# Mutating a nanobody against a bacterial PilZ domain

The surface this nanobody covered on its target, a bacterial PilZ domain-containing protein, was mostly a stretch of β-strands, with greasy side chains in the middle and loops and charged residues around the edges. All structures and binding outcomes here came from computation, and none was measured.

Target sequence: MGKKYEGPNRRKAPRIIKPIPVRYMLPLDFSGGTWEASTYDVGGGGLRIRRKDPVKEGTIAALEIALPTEVGEVDKVKTIAQVVWCHKVGEEADYSVGLKFVFPDDLALRKINRYVEKETERLKKEVNPG

Starting nanobody: EVQLVESGGGVVQPGGSLRLSCVASRIDLSKNVMAWYRQTPGNQRDWLATIFNEFFLFYADSVKGRFTVSRDNAKNTVYLQMNSLRPEDTALYYCRDLIDSYWGQGTLVTVSS

The predicted pose of the binder on its target:
Amino acid sequence: MGKKYEGPNRRKAPRIIKPIPVRYMLPLDFSGGTWEASTYDVGGGGLRIRRKDPVKEGTIAALEIALPTEVGEVDKVKTIAQVVWCHKVGEEADYSVGLKFVFPDDLALRKINRYVEKETERLKKEVNPG
Amino acid sequence: EVQLVESGGGVVQPGGSLRLSCVASRIDLSKNVMAWYRQTPGNQRDWLATIFNEFFLFYADSVKGRFTVSRDNAKNTVYLQMNSLRPEDTALYYCRDLIDSYWGQGTLVTVSS
Repeated sequence: MGKKYEGPNRRKAPRIIKPIPVRYMLPLDFSGGTWEASTYDVGGGGLRIRRKDPVKEGTIAALEIALPTEVGEVDKVKTIAQVVWCHKVGEEADYSVGLKFVFPDDLALRKINRYVEKETERLKKEVNPG
Repeated sequence: EVQLVESGGGVVQPGGSLRLSCVASRIDLSKNVMAWYRQTPGNQRDWLATIFNEFFLFYADSVKGRFTVSRDNAKNTVYLQMNSLRPEDTALYYCRDLIDSYWGQGTLVTVSS
């Protein structure tokens, strides 16, 4: 019998505000292609991006998130997300889109959470060098 | 109207394999997101796999490495290849259109010990 991994109980209030490259696919896009964006923030439950066109709340998207590693390489993780909101930002075609992760791949979520945790600790160290 | 018809269910012994098919009509699979679910009596439907395209394939941890989702756009069909089947895989299996939330009728898989 396999034992479900519980892991440390980490209630992560913080999201990190950092531009991280994301490649994504929207299923009803007649182009059939992928789009690229950078995150506004990222946390264990989701992320925000900017894009030129609106997207309907509830839309399911595939994401590939290029998480930076300690040595300047990237660790690409794939996950499914759902649009939870889309707000126009300013006068031009510029939208802020909130996405929550859904149908999580446990490994992908662990990688995202570990990155957010490490980056949070790094930022604390830079602000409070003692 | 959109129709999804699953087939390929049956009775199989533990360790065996089955391939399920889901034929779609009045929907272009190349522009859709398809998923497989399963359900046992008295329980919620469990998500198993989702296919956006050949690059974006996703699996539940319980089936990763054993199940493979694929599609054939020319036949407007999505497949679920199930290997190394276990008694706990016994369920009614559904395909689903995640865009408009259409469901098929289901196909029964029984893995008997």

Residues are numbered sequentially along each chain, without an antibody numbering scheme. The nanobody's CDR2 loop lay across the target's strands, while CDR1 and CDR3 reached the target's Pro27. Each mutant was built on the current lead, the best design up to that point, and compared with it.

## Phe52His + Phe58Tyr

Per the model, Phe52His + Phe58Tyr sent binding sharply downward. In the starting design, these CDR2 phenylalanines covered the target's Ala62 and Ile80 and their neighbors. The mutant had no reliable pose, so its contacts were unknown. Polar groups may have suited this greasy patch poorly, but neither mutation could be blamed alone.

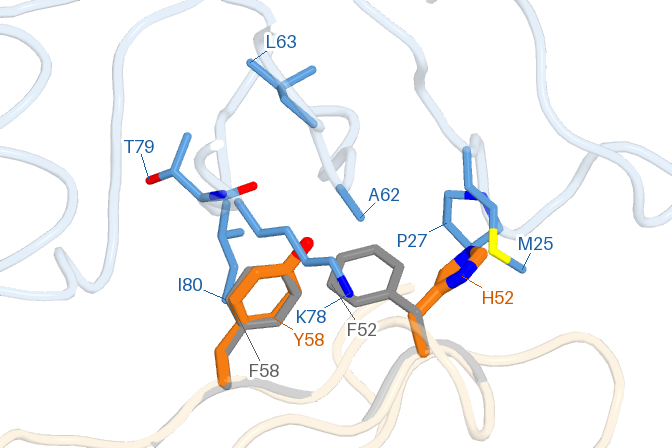
Phe52His + Phe58Tyr overlaid on the earlier pose near target Ala62 and Ile80, with old side chains gray, new ones orange and target residues blue. Each close-up shows one of several predicted models, with close polar atoms joined by dashes; the discussion ignores those that don't recur across predictions.

## Phe52Tyr + Phe58Tyr

Phe52Tyr + Phe58Tyr gave a much worse predicted binder. Both rings were kept and each gained only a hydroxyl, yet the model again could not place the nanobody with confidence. Burying a hydroxyl means stripping away its water, a possible cost at either position.

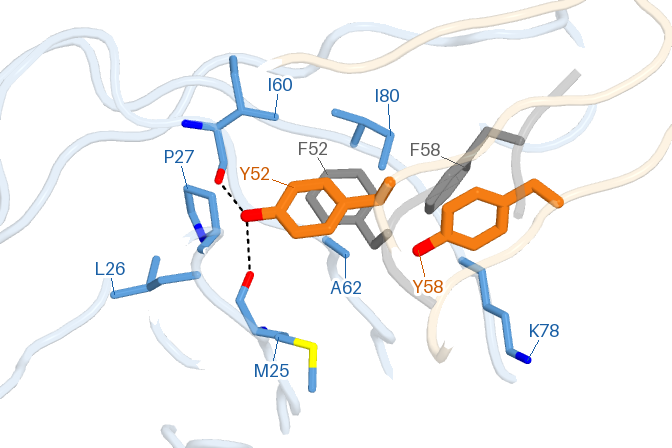
Phe52Tyr + Phe58Tyr with target Ile60, Ala62, Lys78 and Ile80.

## Phe56Ile

With Phe56Ile, the nanobody was predicted to underperform the current lead badly. This CDR2 ring had rested on the target's Met25, Ala62, Leu63, Glu64 and Lys78, and no dependable pose emerged without it. Isoleucine is hydrophobic too, but was probably too short to span that surface.

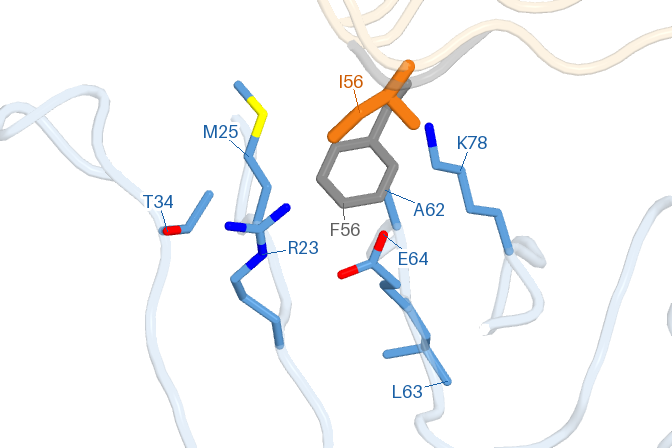
Phe56Ile overlaid on the earlier pose, with target Met25, Ala62, Glu64 and Lys78.

## Asn32Arg + Phe56Trp

Predicted binding after Asn32Arg + Phe56Trp was far stronger, and this mutant became the current lead. Trp56 kept the phenylalanine's contacts and extended to the target's Arg23 and Tyr24, although the binder's Asn53 lost its packing on Met25. Position 32, in CDR1, made no lasting contact before or after. The broader ring was a plausible explanation, but the mutations were not tested separately.

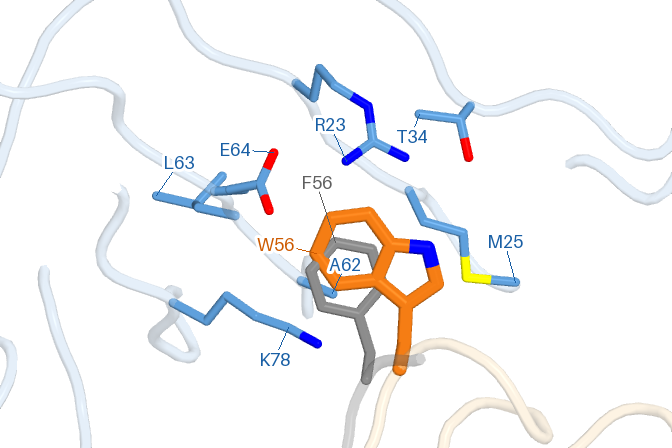
Phe56Trp with target Arg23, Met25, Ala62, Glu64 and Lys78.

## Phe55Glu

The model judged Phe55Glu plainly stabilizing for binding. This CDR2 position kept its backbone hydrogen bond to the target's Lys78, and the glutamate added a salt bridge to the target's Arg23. Pairing those charges likely explained the gain. The mutant became the current lead, carrying Arg32, Glu55 and Trp56.

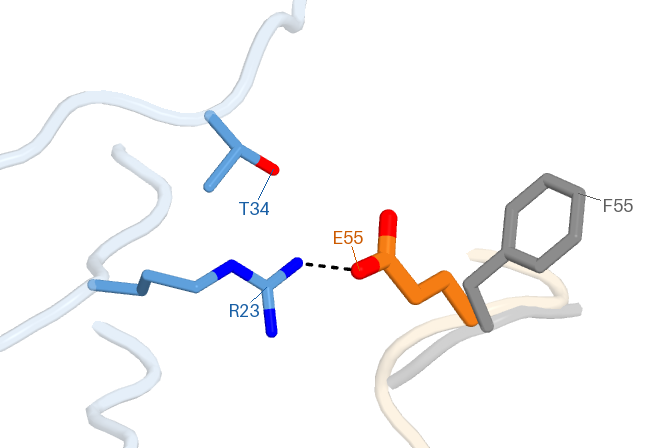
Phe55Glu beside target Arg23 and Thr34.

## Lys31Arg + Trp56Met

Much weaker binding was computed for Lys31Arg + Trp56Met. CDR1 position 31 went from grazing the target's Pro27 to grazing its Phe30. Met56 only brushed Ala62 and Leu63, where tryptophan had packed widely, and the binder's Glu55 lost its salt bridge. Losing the ring fit the isoleucine result, though Arg31 may have contributed.

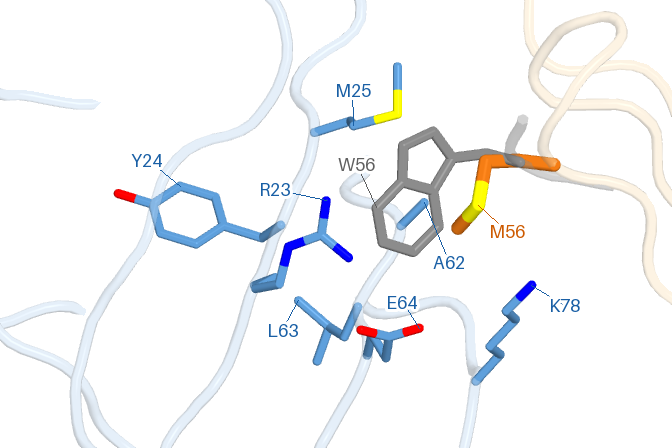
Trp56Met with target Arg23, Met25, Ala62 and Leu63.

## Ile99Met

Ile99Met moved modelled binding neither clearly up nor down, and the current lead stayed. Either side chain at this CDR3 position lay against the target's Pro27, suggesting that this contact tolerated some variety in hydrophobic shape.

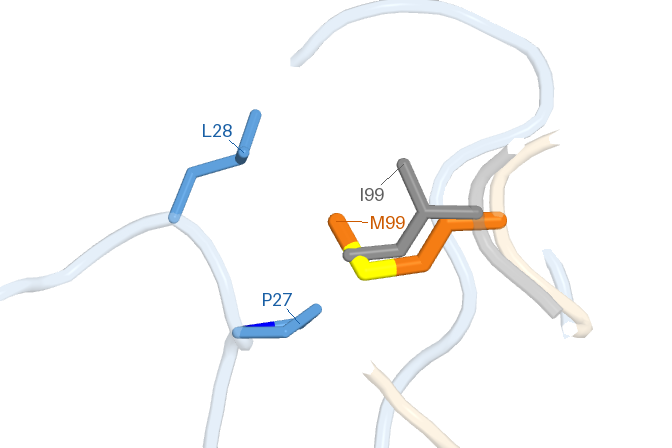
Ile99Met beside target Pro27 and Leu28.

## Thr50Leu

Thr50Leu brought essentially no change in predicted binding and was not kept. At the base of CDR2, leucine retained threonine's contact with the target's Ile80 and also reached Phe103. The binder's Phe52 lost touch with Ile80, however, so the gain and loss may have cancelled.

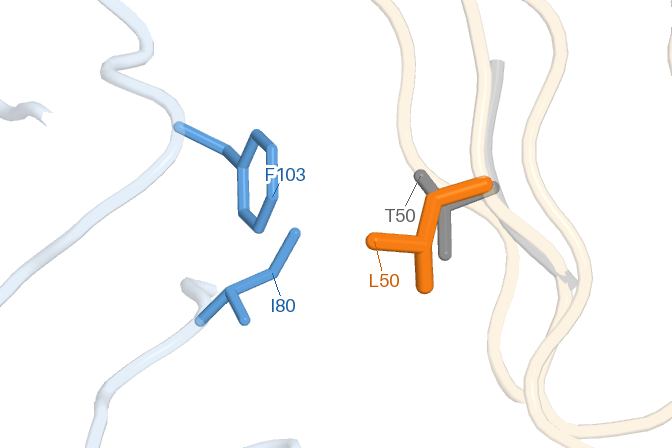
Thr50Leu with target Ile80 and Phe103.

## Leu98Pro

The Leu98Pro mutant fell short of the current lead in the prediction. Proline still touched the target's Phe103, but its CDR3 neighbor Ile99 shifted from Pro27 to Ile60, and the binder's Phe52 came off Met25. Proline restricts the backbone and may have reshaped the loop.

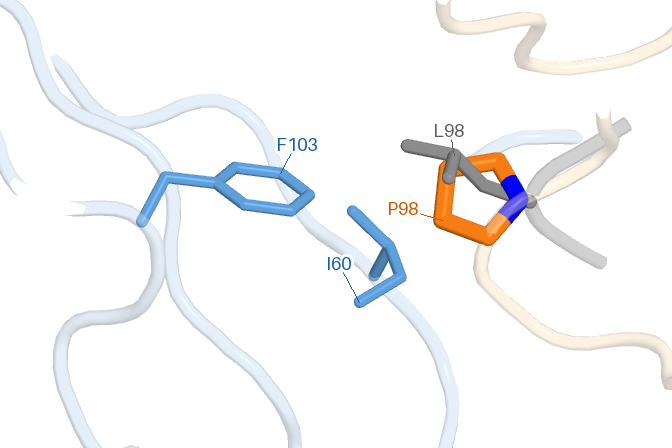
Leu98Pro with target Ile60 and Phe103.

## Phe52Leu + Arg96Leu

Binding after Phe52Leu + Arg96Leu was expected to be far weaker. Leu52 held the target's Met25 and Ala62 and picked up Pro27, but gave up Ile60, Ala61 and Ile80. CDR3 position 96 had no consistent contact in either form. The binder's Asp61 gained a salt bridge to Arg110 while its Ile99 left Pro27. The interface appeared to have shifted, and either mutation could have been responsible.

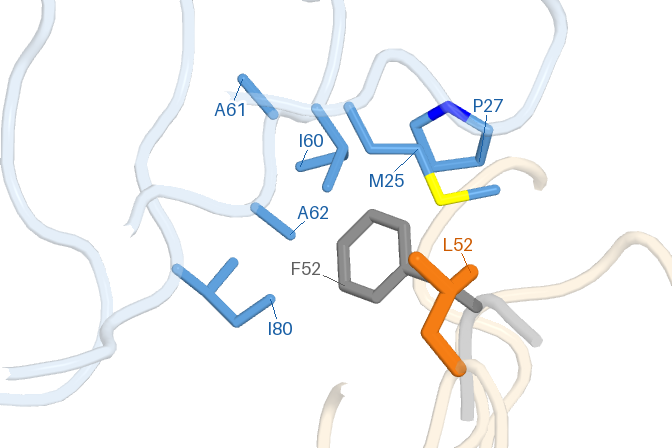
Phe52Leu with target Met25, Pro27, Ile60, Ala62 and Ile80.

## Phe52Tyr

On its own, Phe52Tyr was predicted to destabilize binding severely. Tyrosine kept most of the ring's packing and made hydrogen bonds to the backbone of the target's Ile60, Ala61 and Ala62, but lost Met25. The binder's Asp61 also lost its hydrogen bond to the Asp106 backbone. The new bonds perhaps could not repay the cost of fitting a hydroxyl into a snug site.

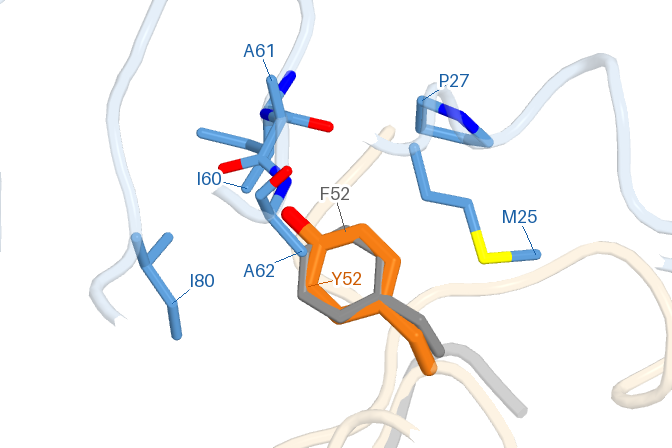
Phe52Tyr with target Met25, Ile60, Ala61 and Ala62.

## Val33Met

For Val33Met, the calculation gave weaker binding. Valine at this CDR1 position had sat against the target's Pro27, whereas methionine reached Ile60 instead. The compact side chain seemed the better match for the proline ring.

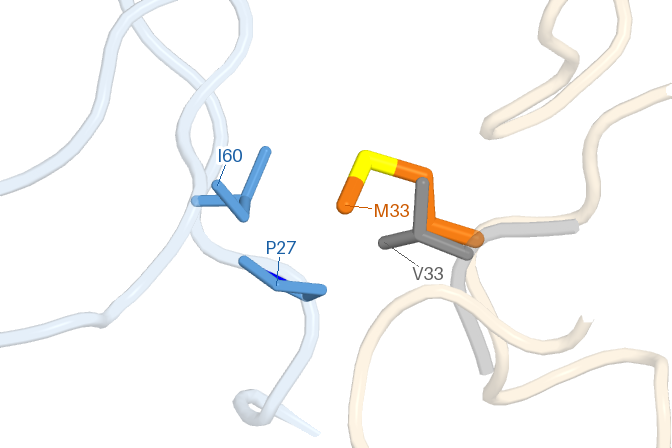
Val33Met with target Pro27 and Ile60.

## Phe52Tyr + Asn53Tyr

According to the model, Phe52Tyr + Asn53Tyr lowered binding steeply. Tyr52 hydrogen-bonded to the backbone of the target's Met25 and Ile60 but left Ile80. Tyr53 replaced a marginal CDR2 contact with packing on Met25, Pro27 and Leu28. Meanwhile, the binder's Glu55 lost both its salt bridge and its backbone hydrogen bond. Since Phe52Tyr alone had fared poorly, Tyr53's own effect remained unclear.

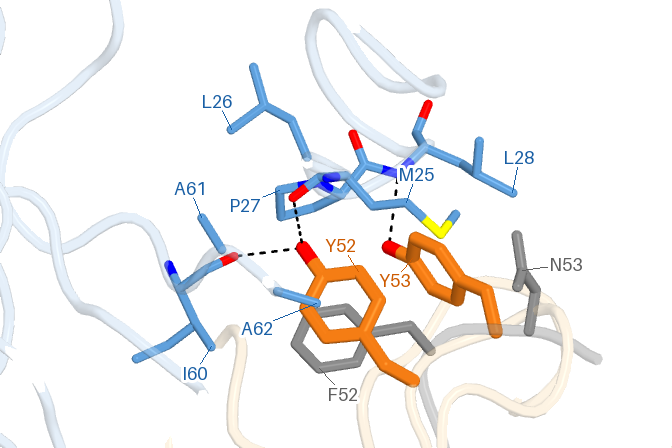
Phe52Tyr + Asn53Tyr with target Met25, Pro27, Leu28 and Ile60.

## Glu55Phe + Trp56Phe

Glu55Phe + Trp56Phe made a much poorer binder in the model. Restoring the original phenylalanines removed the salt bridge to the target's Arg23 and shrank the packing at position 56 to Met25 and Ala62. Arg32 was still present, suggesting that it could not sustain the earlier gains alone.

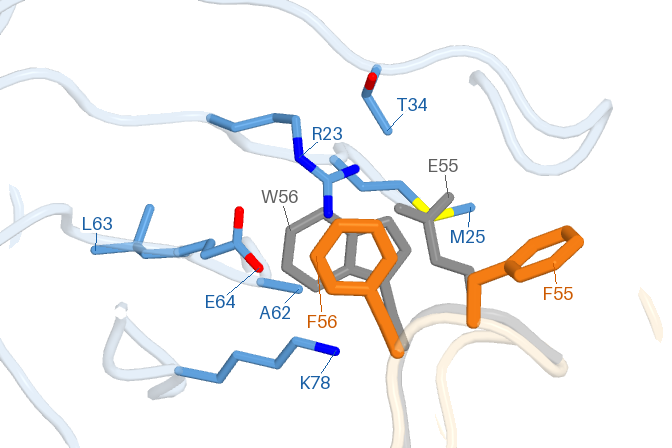
Glu55Phe + Trp56Phe with target Arg23, Met25, Ala62 and Lys78.

## Phe58Lys

Phe58Lys was predicted to trail the current lead by a wide margin, and its pose was uncertain. The phenylalanine had covered the target's Ala62, Lys78, Thr79 and Ile80. Lysine removed that flat hydrophobic face and may have brought a positive charge uncomfortably close to Lys78.

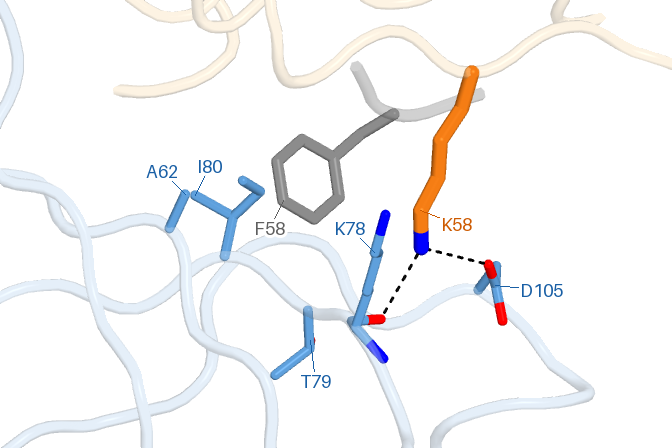
Phe58Lys with target Ala62, Lys78, Thr79 and Ile80.

## Phe52Met

Modelled binding after Phe52Met was weaker. Methionine kept the target's Ile60, Ala61 and Ala62 and added Pro27, but lost Met25 and Ile80. A flexible hydrophobic chain seemed only a partial substitute for the ring.

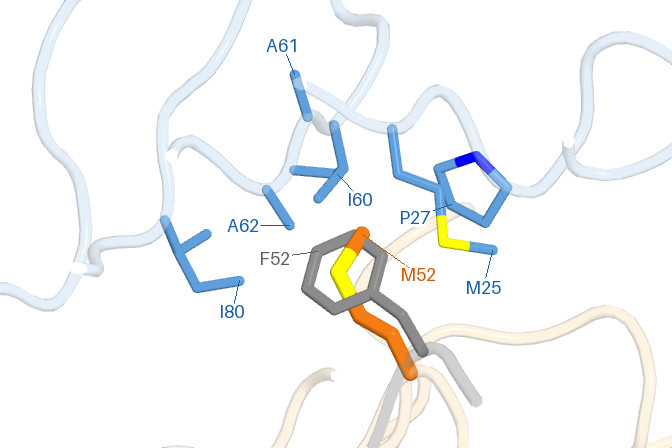
Phe52Met with target Met25, Pro27, Ile60, Ala62 and Ile80.

## The final design

The best design carried Asn32Arg + Phe55Glu + Phe56Trp. It was predicted to bind far better than the starting nanobody, with a confidently modelled interface.

Final sequence: EVQLVESGGGVVQPGGSLRLSCVASRIDLSKRVMAWYRQTPGNQRDWLATIFNEEWLFYADSVKGRFTVSRDNAKNTVYLQMNSLRPEDTALYYCRDLIDSYWGQGTLVTVSS

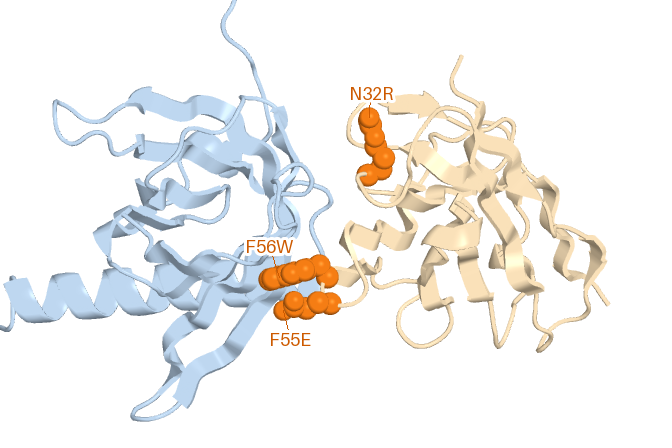
The final complex, with the target pale blue, the binder pale orange and side chains that differ from the start as orange spheres.

## What this target wanted from a binder

The predictions favored an aromatic CDR2 over the target's strands: phenylalanine at 52 against Ile60 through Ala62, tryptophan at 56 across Met25, Glu64 and Lys78, and phenylalanine at 58 beside Ile80. At the edge, they favored glutamate at 55, paired with the target's Arg23.

Around that core, the model preferred the binder's compact Val33 against Pro27 and Leu98 against Phe103, while tolerating leucine at 50 and methionine at 99. The framework's Trp47 on Phe103 and Lys64 salt bridge to Asp105 were never varied.

The predictions argued against tyrosine or methionine at 52, smaller side chains at 56, lysine at 58, methionine at 33 and proline at 98. Added hydrogen bonds did not ensure better predicted binding when existing contacts were lost along the way.